Client: Here are the two chains. The target is a DUF336-domain-containing protein, and the binder is a nanobody, numbered sequentially along the chain.

Target sequence: MKQTPNSTLPANHAAMASPNNLTTAQRTSKLQSKNPIMTTRSPPQLSLKGARIALAASEAKATSLGIDMNIAIVDASTHLVAFSRMPNAKITSINIAIDKAFTAAGHRIGTHMYKEAVWPGGPAFGLGTSNGGRFVTIGGGLPVVDGEGRVVGAVGVSTGTPAQDEVVARAGVEAVEKVLRDEGKVKAKL

Starting nanobody: QVQLVETGGGLVQAGGSLRLSCVASGGTLIFVAMGWFRQAPGKERDFVAGINWGTGSAYYQDSVKGRFTISRDNAKNTVYLQMNSLKPEDTAVYYCKARNALIPPDDDDYDVWGRGTLVTVSS

A model of the two together, with the target as the first chain:
Amino acid sequence: MKQTPNSTLPANHAAMASPNNLTTAQRTSKLQSKNPIMTTRSPPQLSLKGARIALAASEAKATSLGIDMNIAIVDASTHLVAFSRMPNAKITSINIAIDKAFTAAGHRIGTHMYKEAVWPGGPAFGLGTSNGGRFVTIGGGLPVVDGEGRVVGAVGVSTGTPAQDEVVARAGVEAVEKVLRDEGKVKAKL
Amino acid sequence: QVQLVETGGGLVQAGGSLRLSCVASGGTLIFVAMGWFRQAPGKERDFVAGINWGTGSAYYQDSVKGRFTISRDNAKNTVYLQMNSLKPEDTAVYYCKARNALIPPDDDDYDVWGRGTLVTVSS
Repeated sequence: MKQTPNSTLPANHAAMASPNNLTTAQRTSKLQSKNPIMTTRSPPQLSLKGARIALAASEAKATSLGIDMNIAIVDASTHLVAFSRMPNAKITSINIAIDKAFTAAGHRIGTHMYKEAVWPGGPAFGLGTSNGGRFVTIGGGLPVVDGEGRVVGAVGVSTGTPAQDEVVARAGVEAVEKVLRDEGKVKAKL
Repeated sequence: QVQLVETGGGLVQAGGSLRLSCVASGGTLIFVAMGWFRQAPGKERDFVAGINWGTGSAYYQDSVKGRFTISRDNAKNTVYLQMNSLKPEDTAVYYCKARNALIPPDDDDYDVWGRGTLVTVSS
């Protein structure tokens, strides 16, 4: 009862070519090549191993700047996976680091990107007081993006200036993203 | 909504160079990432290069590393692909893709695609 696997395979790469040349079967196969929508999802989530890679790289960068920092790593669901309070980091920025990571993962952008949108009169002015005040629109939170363009987690950093916090967060993100590229598939999608 | 328009394709001799541009306009221009894919006749669409919009970090398919460079201009909502040392195997339609920050991580149906630009590399 074993039969050929190939007669129904989609061959439609002609989305930009002439669709009038496609058979009905080829058009149906093209539509079926999309990922189906399922009742549940299993999106990639940054693991504890990945979080430790981010922490180590961010701590090393903070040390090179001479500034102890709070460094928080969250997964794509914004749950805290790992946290480091370097010894002289500002205690009042512990929750700020966590909430920068929360914001970057939840909104899937760097926390520096809001700019004028969150100023008085801007279209997102109320953001900082929404959701129990957890959104942080100050630089230092950055999403971790895999080779298929998915946010798998985020790094949030606080104690320095927003620019210093962002440099430290970037070191953690880049270290994890390098490992993700090394683990990546030949046909990675962004 | 968001639209992506690619430019810069054309015919070039092997060993030559081309620079592709992809301009995003309309809609909400908040991106997680942008990137380039290509599709040769008879082949599946393959990833070429991508860029983390927040950090500027770039990613490359192994076959183009060292020859292609992706870059971005956040102010112009534009991503570029500099293609050097082109080979006949690089012949394909090149598509720009954007992953909007408002889209769930594993829902590729909501990614925005450009219409594509043809690159032909002759030997």

How does the starting design sit?

Consultant: First, a caution: every structure and every binding outcome we discuss is calculated by a model, and none has been measured at the bench. In the modelled complex, CDR2 lies over a target strand and helix. The binder's Thr55 rests against the target's Leu142 and Val173, Ser57 hydrogen-bonds to Glu174, and Asn52 and Tyr59 both hydrogen-bond to Glu177. In CDR1, Ile30 meets the target's Ile109, while Val32 lies on Val145 and Val151. CDR3 reaches the loops: Arg99 hydrogen-bonds to the backbone of Gly149, the backbone of Ile103 hydrogen-bonds to Arg108, and Asp106 forms a salt bridge with Arg41. Framework residues Phe37 and Phe47 cover the target's tail around Lys189 and Leu190.

Client: Take CDR3 first. What does p.Arg99Leu do?

Consultant: Predicted affinity decreases, so the starting design remains the incumbent. Arg99 begins with a side-chain hydrogen bond to the backbone of the target's Gly149. With Leu99 the model no longer settles on a reliable placement, so its new contacts can't be read. A likely reason is that leucine has no polar group to replace that hydrogen bond.

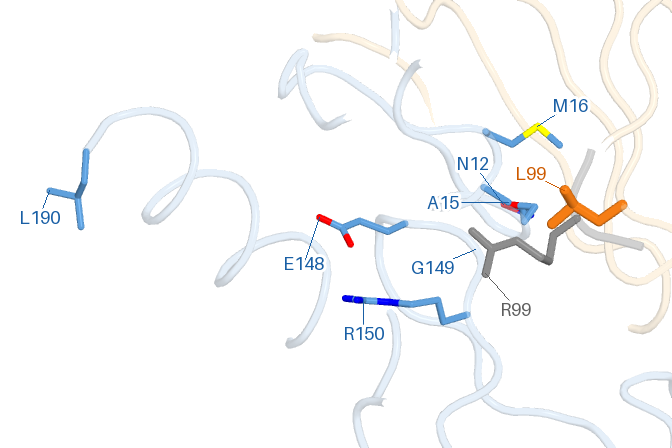
p.Arg99Leu in close-up, with the old side chain gray, the new one orange and target residues, including Glu148, Gly149 and Leu190, blue. Each close-up shows one of several predicted models, with close polar atoms joined by dashes; a bond that most other predictions lack is treated as absent in the text.

Client: And if the same mutation is paired with a second one nearby, p.Arg99Leu/p.Ala101Ser?

Consultant: This pair also comes out behind in the prediction, and the incumbent stays. Arg99 again gives up its bond to Gly149, and Ala101 starts out resting against the target's Arg108. Neither new residue has a dependable modelled position. The lost arginine hydrogen bond may again matter, but the pair can't show what Ser101 contributes.

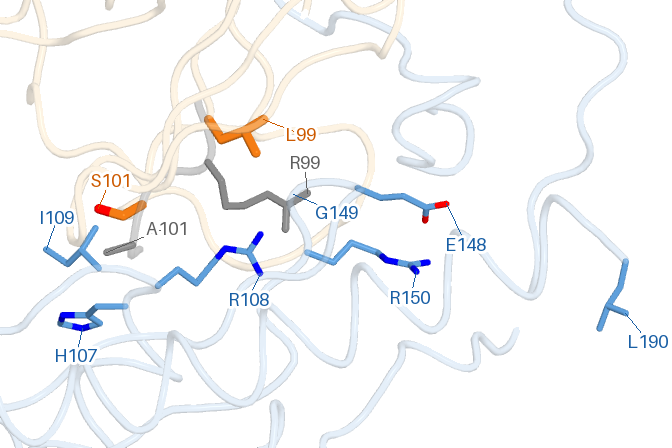
p.Arg99Leu/p.Ala101Ser in close-up, with the target's Arg108, Glu148 and Gly149 among the residues drawn.

Client: Move to CDR2. What about p.Thr55Val, a swap between side chains of similar size?

Consultant: The modelled interaction gets much stronger, and this design becomes the incumbent. Thr55 touches the target's Leu142 and Val173. Val55 keeps both, adds contact with Arg170, and its backbone hydrogen-bonds to Arg170 as well. Valine replaces threonine's hydroxyl with a methyl group, which probably suits the greasy Leu142 and Val173 better. The whole binder also adopts a different pose, so the gain may not be purely local.

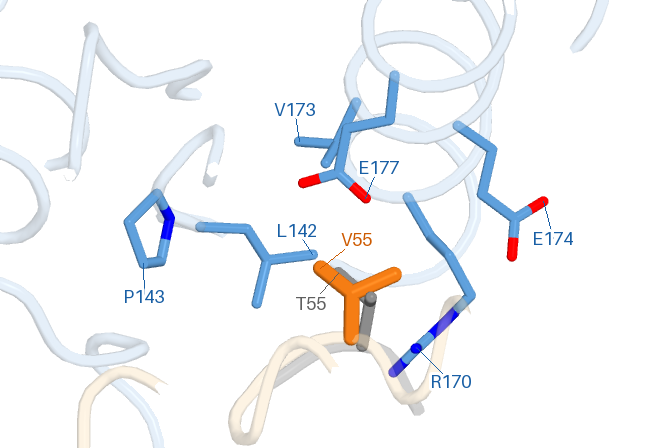
p.Thr55Val in close-up, beside the target's Leu142, Arg170 and Val173.

Client: With Val55 in place, what happens with p.Asp109Leu, near the end of CDR3?

Consultant: It comes out behind in the prediction, so the Val55 design is kept. Asp109 only grazes the target's Gln32 and Ser33, whereas Leu109 lies against Arg108 in a different pose. That is more contact, not less, so the local picture doesn't explain the loss. One possibility is that an oily side chain gains little from a charged arginine.

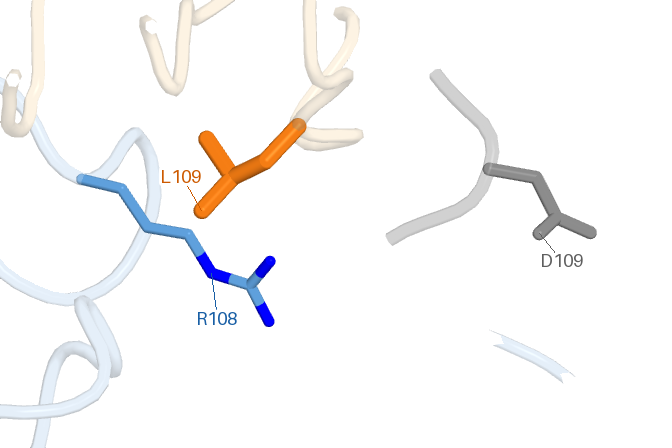
p.Asp109Leu in close-up, the old binder laid onto the new pose, with the target's Arg108 drawn.

Client: In CDR1, p.Ile30Leu keeps the same atoms but branches them differently. Does that register?

Consultant: Yes: predicted affinity increases, and Leu30 joins Val55 in the incumbent. Both isoleucine and leucine rest against the target's Ile109, a sensible match of hydrophobic partners. The pose shifts, but the listed contact is the same before and after, so it doesn't account for the gain. Leucine's different shape may simply fit better.

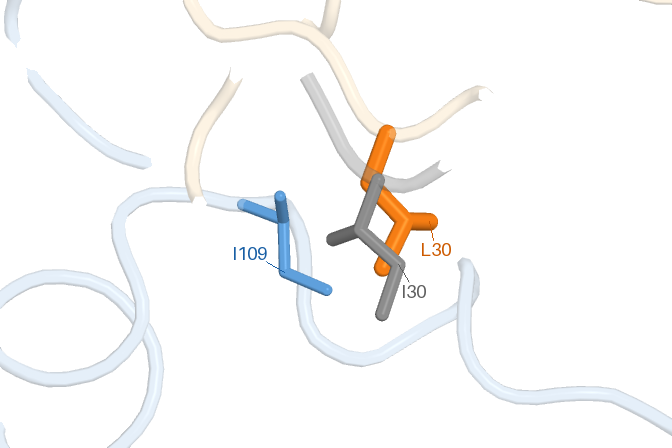
p.Ile30Leu in close-up, facing the target's Ile109.

Client: Its neighbour is next: p.Phe31Tyr, which adds a hydroxyl to the ring.

Consultant: The modelled interaction gets weaker, and the incumbent is unchanged. Phe31 sits at the edge of the interface, lightly brushing the target's Arg108 and Ile109. Tyr31 does the same after a small shift in pose. The added hydroxyl finds no listed partner on the target, which may make it a burden, though contacts this slight can't settle the matter.

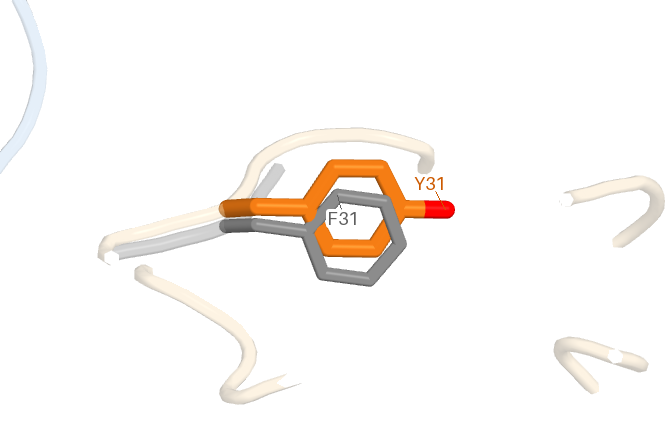
p.Phe31Tyr in close-up, where no target residue is close enough to be drawn.

Client: Back to position 55 with something much larger, alongside a CDR3 change: p.Val55Trp/p.Asp111Tyr.

Consultant: The pair falls far behind in the prediction, and the incumbent holds. Val55 is nestled among the target's Leu142, Arg170, Val173 and Glu174, while Asp111 has no lasting contact with the target. In the double mutant, neither new side chain can be placed with confidence. Tryptophan's bulk may be too much for the space valine fills, but the two mutations come together, so the blame can't be assigned.

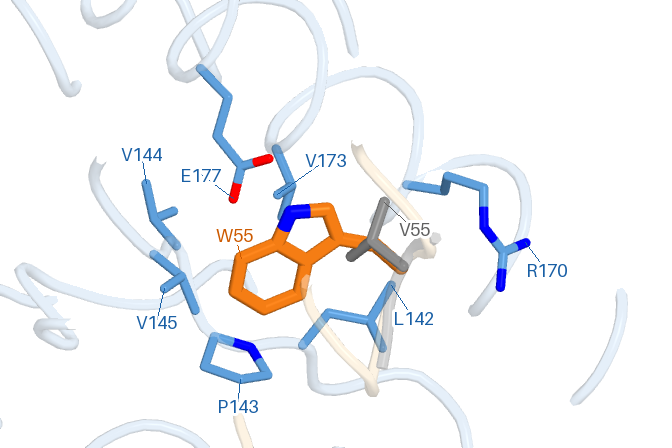
p.Val55Trp/p.Asp111Tyr in close-up, the variant laid onto the earlier design's pose, near the target's Leu142, Arg170 and Val173.

Client: What if position 99 loses its side chain altogether, with p.Arg99Gly?

Consultant: Predicted affinity decreases sharply, so Arg99 stays. In the incumbent, its side chain hydrogen-bonds to the backbone of both Glu148 and Gly149 on the target and also rests against Gly149. Glycine can supply neither the side-chain bonds nor the bulk, which plausibly explains the drop. The model gives no trustworthy placement for the variant.

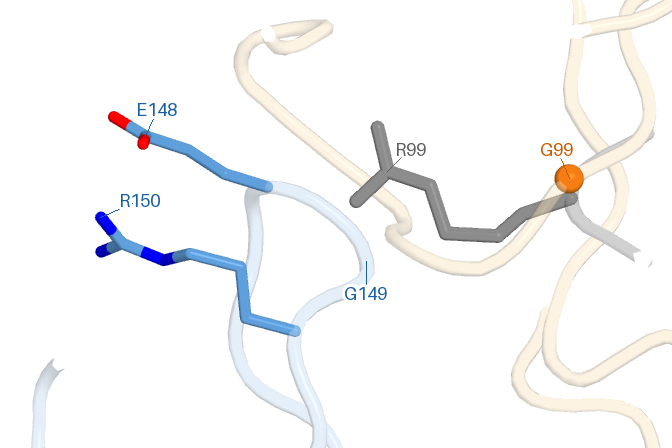
p.Arg99Gly in close-up, the variant laid onto the earlier design's pose, with the target's Glu148, Gly149 and Arg150.

Client: In CDR2, p.Asn52Asp is nearly the same shape but brings a negative charge. How does it fare?

Consultant: Much worse: the modelled interaction weakens greatly, and the incumbent stays. The Asn52 side chain hydrogen-bonds to the backbone of the target's Pro143 and to Glu177, and it rests against Val145. Asp52 has no reliable modelled pose. Since the size hardly changes, the likely problem is charge: aspartate would put a second negative group beside Glu177.

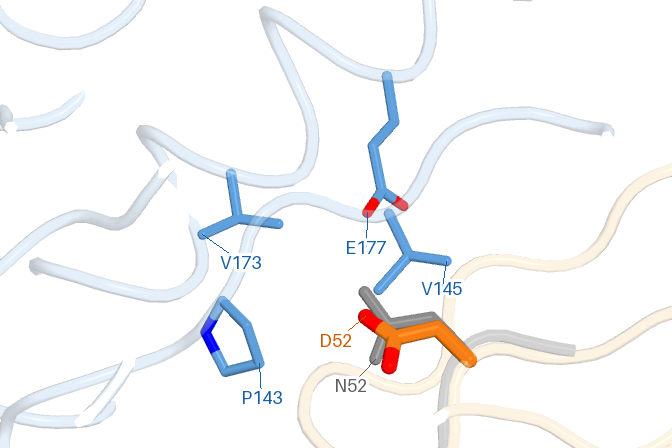
p.Asn52Asp in close-up, the variant laid onto the earlier design's pose, by the target's Pro143, Val145 and Glu177.

Client: And p.Ser57Gln, which swaps a small polar side chain for a longer one?

Consultant: It comes out far behind in the prediction, leaving Ser57 in the incumbent. There, Ser57 hydrogen-bonds to the target's Glu177. Glutamine can also hydrogen-bond, so lost polarity is a poor explanation. Its extra length is the likelier difficulty, although the model offers no dependable pose in which to check that.

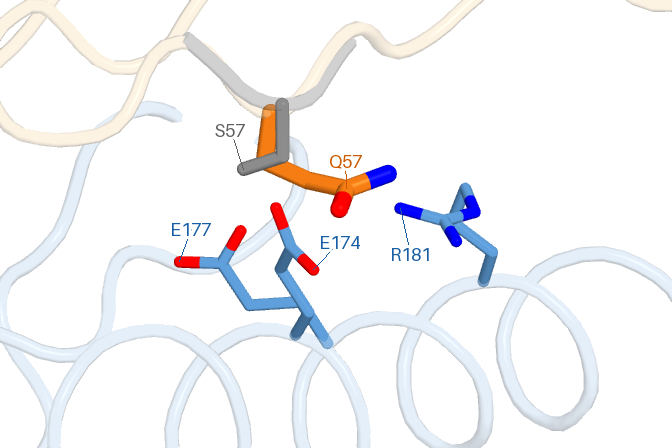
p.Ser57Gln in close-up, the variant laid onto the earlier design's pose, with the target's Glu174, Glu177 and Arg181.

Client: Return to position 52 with an uncharged but bulky residue, p.Asn52Tyr.

Consultant: Predicted affinity again decreases by a wide margin, and the incumbent keeps Asn52. The contacts at stake are the same: the backbone of the target's Pro143, the Glu177 side chain and the surface of Val145. Tyrosine carries no negative charge, so here size is the better suspect. The large ring probably doesn't fit where compact asparagine does, and the variant's placement is uncertain.

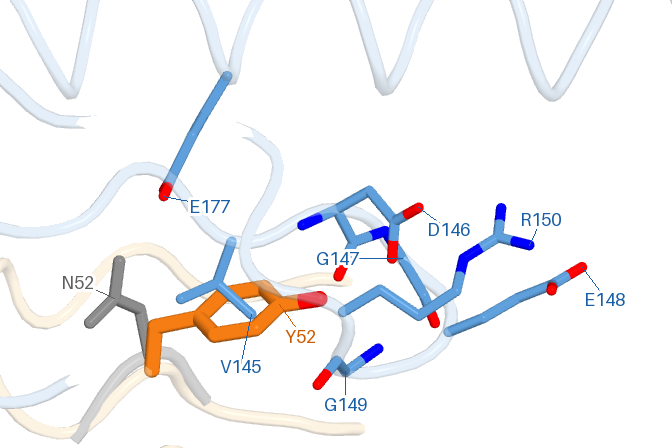
p.Asn52Tyr in close-up, the variant laid onto the earlier design's pose, with the target's Val145, Gly149 and Glu177 among the residues drawn.

Client: Now a pair across two loops: p.Gly54Ser in CDR2 and p.Leu102Asn in CDR3, as p.Gly54Ser/p.Leu102Asn.

Consultant: The pair comes out far ahead in the prediction and becomes the incumbent. Gly54 has only slight contact with the target's His112, Leu142 and Arg170. The Ser54 side chain hydrogen-bonds to the backbone of Gly110 and rests against Pro143. At position 102, leucine and asparagine alike just skim Arg108. The new serine contacts are a plausible source of the gain, but this step doesn't separate the two mutations.

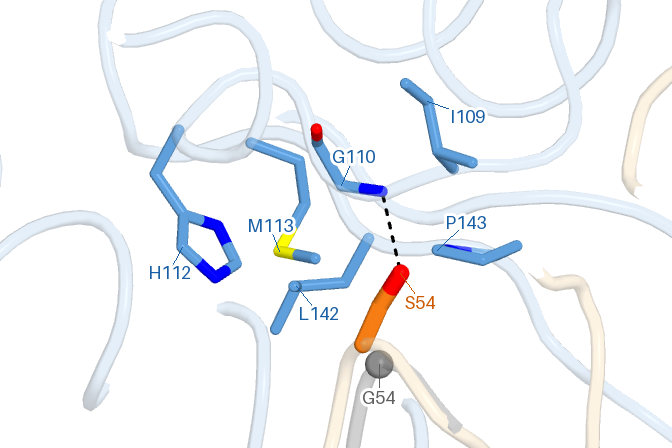
p.Gly54Ser from the p.Gly54Ser/p.Leu102Asn pair in close-up, near the target's Gly110, His112 and Pro143.

Client: Can position 102 go back to leucine if its neighbour is trimmed too, with p.Asn102Leu/p.Ile103Val?

Consultant: The prediction shows essentially no change, so the incumbent is retained. Residue 102 still only skims the target's Arg108, and the backbone of residue 103 still hydrogen-bonds to it. The backbone of the binder's Asn100 gains a hydrogen bond to Arg108 as well. Because residue 103 bonds through its backbone, a modest trim of its side chain could well be tolerated.

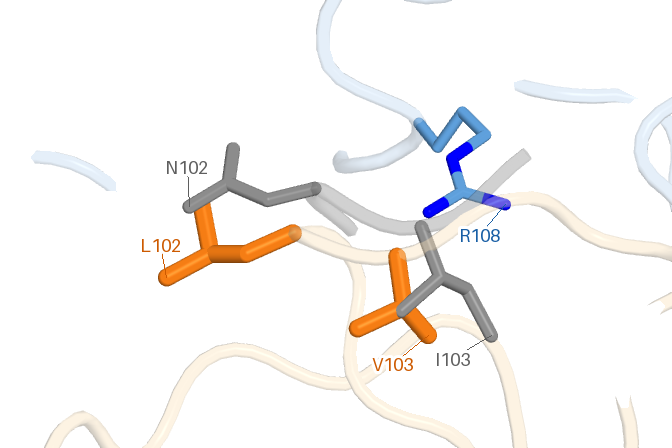
p.Asn102Leu/p.Ile103Val in close-up, around the target's Arg108.

Client: Position 55 once more, this time small and polar: p.Val55Ser.

Consultant: It comes out behind in the prediction, and Val55 remains in the incumbent. The backbone hydrogen bond to the target's Arg170 survives, but the side-chain contacts with Leu142, Arg170 and Val173 disappear. Serine is smaller and more polar than valine, so it probably fills this hydrophobic spot poorly.

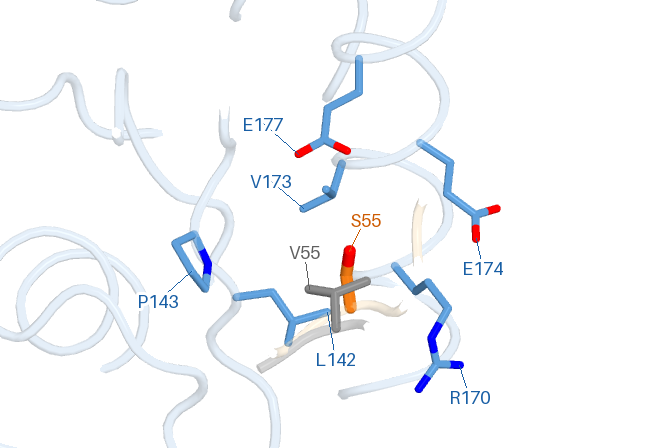
p.Val55Ser in close-up, beside the target's Leu142, Arg170 and Val173.

Client: What does removing a big aromatic ring from CDR3 do, with p.Tyr110Ala?

Consultant: Predicted affinity barely moves, and the incumbent stands. Neither Tyr110 nor Ala110 makes a lasting contact with the target, although the pose shifts a little. With no contact to lose, an unchanged result is unsurprising.

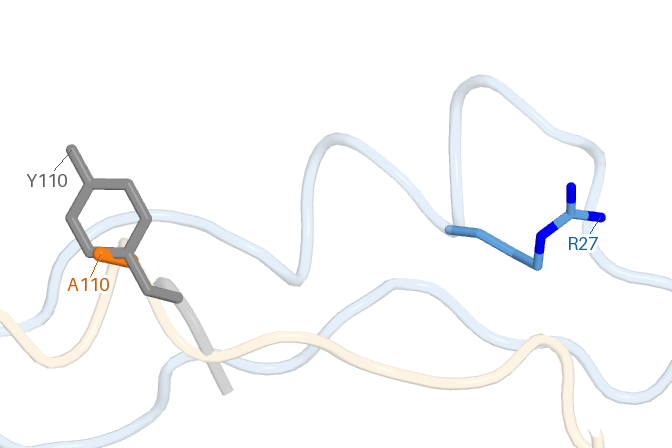
p.Tyr110Ala in close-up, with the target's Arg27 drawn.

Client: Does leucine at 99 look any different in this newer background, combined as p.Arg99Leu/p.Asn102Leu?

Consultant: This time the pair is level with the incumbent in the prediction, which isn't enough to replace it. Leu99 loses the arginine's hydrogen bonds to the backbone of the target's Glu148 and Gly149 but still rests against Gly149. Elsewhere, the binder's Tyr110 side chain hydrogen-bonds to the Gly149 backbone and Pro105 meets Arg108, while Val32 loses Val151. These gains may offset the losses.

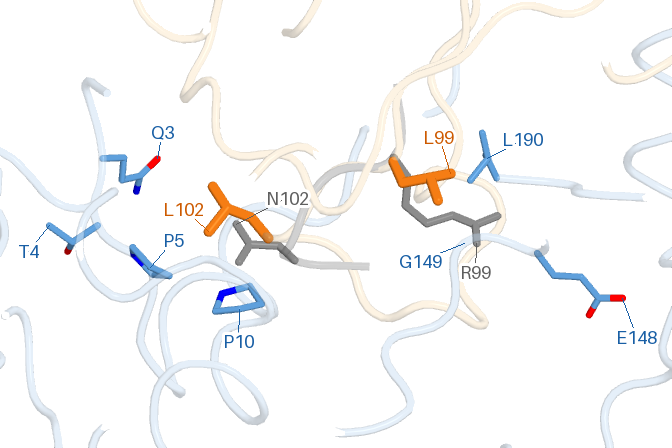
p.Arg99Leu/p.Asn102Leu in close-up, with the target's Glu148, Gly149 and Leu190 among the residues drawn.

Client: And p.Arg99Leu alone, against the same incumbent?

Consultant: It too is about even in the prediction, and the incumbent is kept. Leu99 again rests on the target's Gly149 without the arginine's hydrogen bonds, and Tyr110 again bonds to the Gly149 backbone. That replacement bond may be why leucine costs less here than in the starting design.

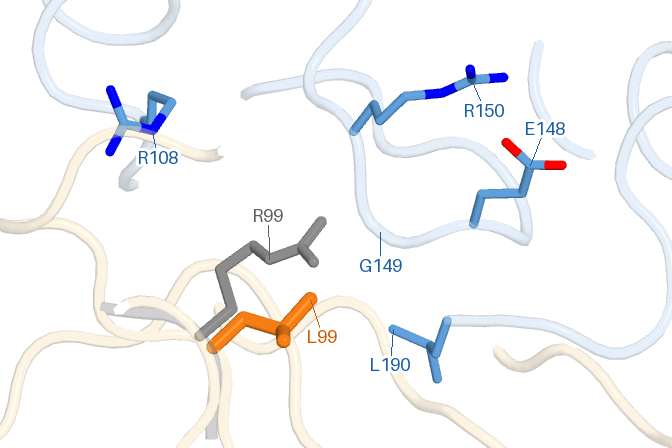
p.Arg99Leu in the newer background in close-up, with the target's Arg108, Glu148 and Gly149.

Client: Position 52 with no side chain at all: p.Asn52Gly?

Consultant: The modelled interaction gets far weaker, and the incumbent remains. Gly52 has no lasting contact with the target, so the bonds to the Pro143 backbone and Glu177 vanish along with the contact on Val145. The binder also takes up a different pose. Losing the polar side chain is the likely cause.

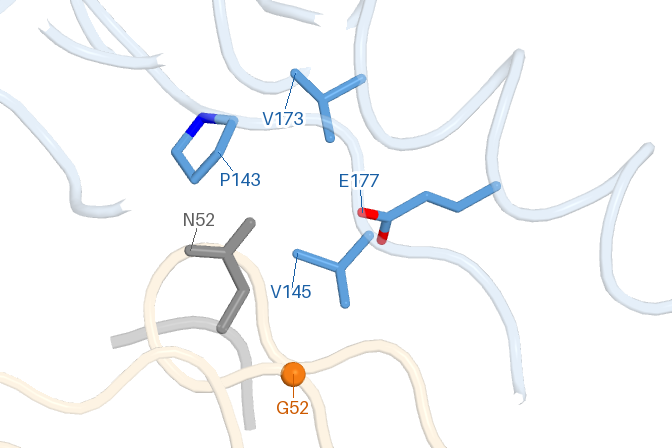
p.Asn52Gly in close-up, near the target's Pro143, Val145 and Glu177.

Client: So which design is the overall best, and what does it carry?

Consultant: It is the incumbent set by the Ser54/Asn102 pair. It carries p.Ile30Leu, p.Gly54Ser, p.Thr55Val and p.Leu102Asn, and comes out far ahead of the starting design in the prediction, with a confidently modelled interface.

Final nanobody: QVQLVETGGGLVQAGGSLRLSCVASGGTLLFVAMGWFRQAPGKERDFVAGINWSVGSAYYQDSVKGRFTISRDNAKNTVYLQMNSLKPEDTAVYYCKARNANIPPDDDDYDVWGRGTLVTVSS

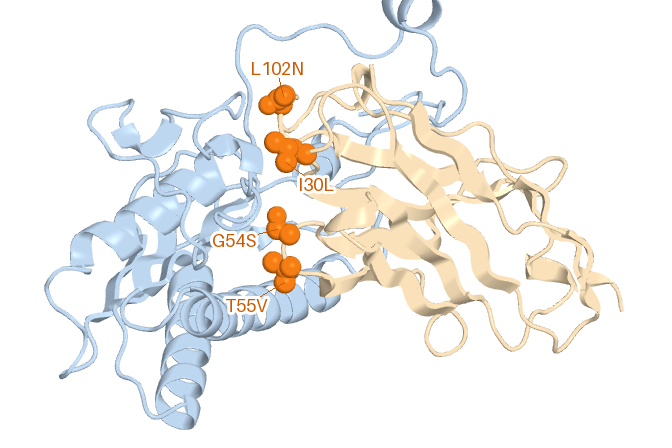
The whole final complex, with the target pale blue, the binder pale orange and the side chains that differ from the start shown as orange spheres.

Client: What, then, does this target want from a binder?

Consultant: The predictions favor a closely fitted CDR2 at the centre. Position 52 wants asparagine, compact, polar and uncharged, to reach the target's Pro143 backbone and Glu177; aspartate, tyrosine and glycine all do far worse. Position 55 wants a mid-sized hydrophobic side chain against Leu142 and Val173. Valine beats threonine and serine, while tryptophan fails in a pair that leaves its own share unclear. Position 57 favors small, polar serine over longer glutamine.

Serine at 54 is promising because it reaches the Gly110 backbone, but it arrives together with Asn102. Returning 102 to leucine in two later pairs changes little, which hints that Asn102 matters less, without proving it.

Around CDR2, the predictions favor leucine at 30 against Ile109, and phenylalanine rather than tyrosine at 31. At 99, a side chain with some substance is the safer choice: arginine bonds to the Glu148 and Gly149 backbones, glycine does badly, and leucine is costly at first but neutral in the later background. Aspartate at 109 is preferred to leucine, for reasons the contacts leave open, while Tyr110 looks expendable.

Phe37 and Phe47 on the target's tail, and Tyr59 near Glu177 and Arg181, also make contact in the final model. No step tests them, so keeping them is prudent rather than proven. Above all, avoid adding negative charge beside Glu177, or bulk where CDR2 already fits closely.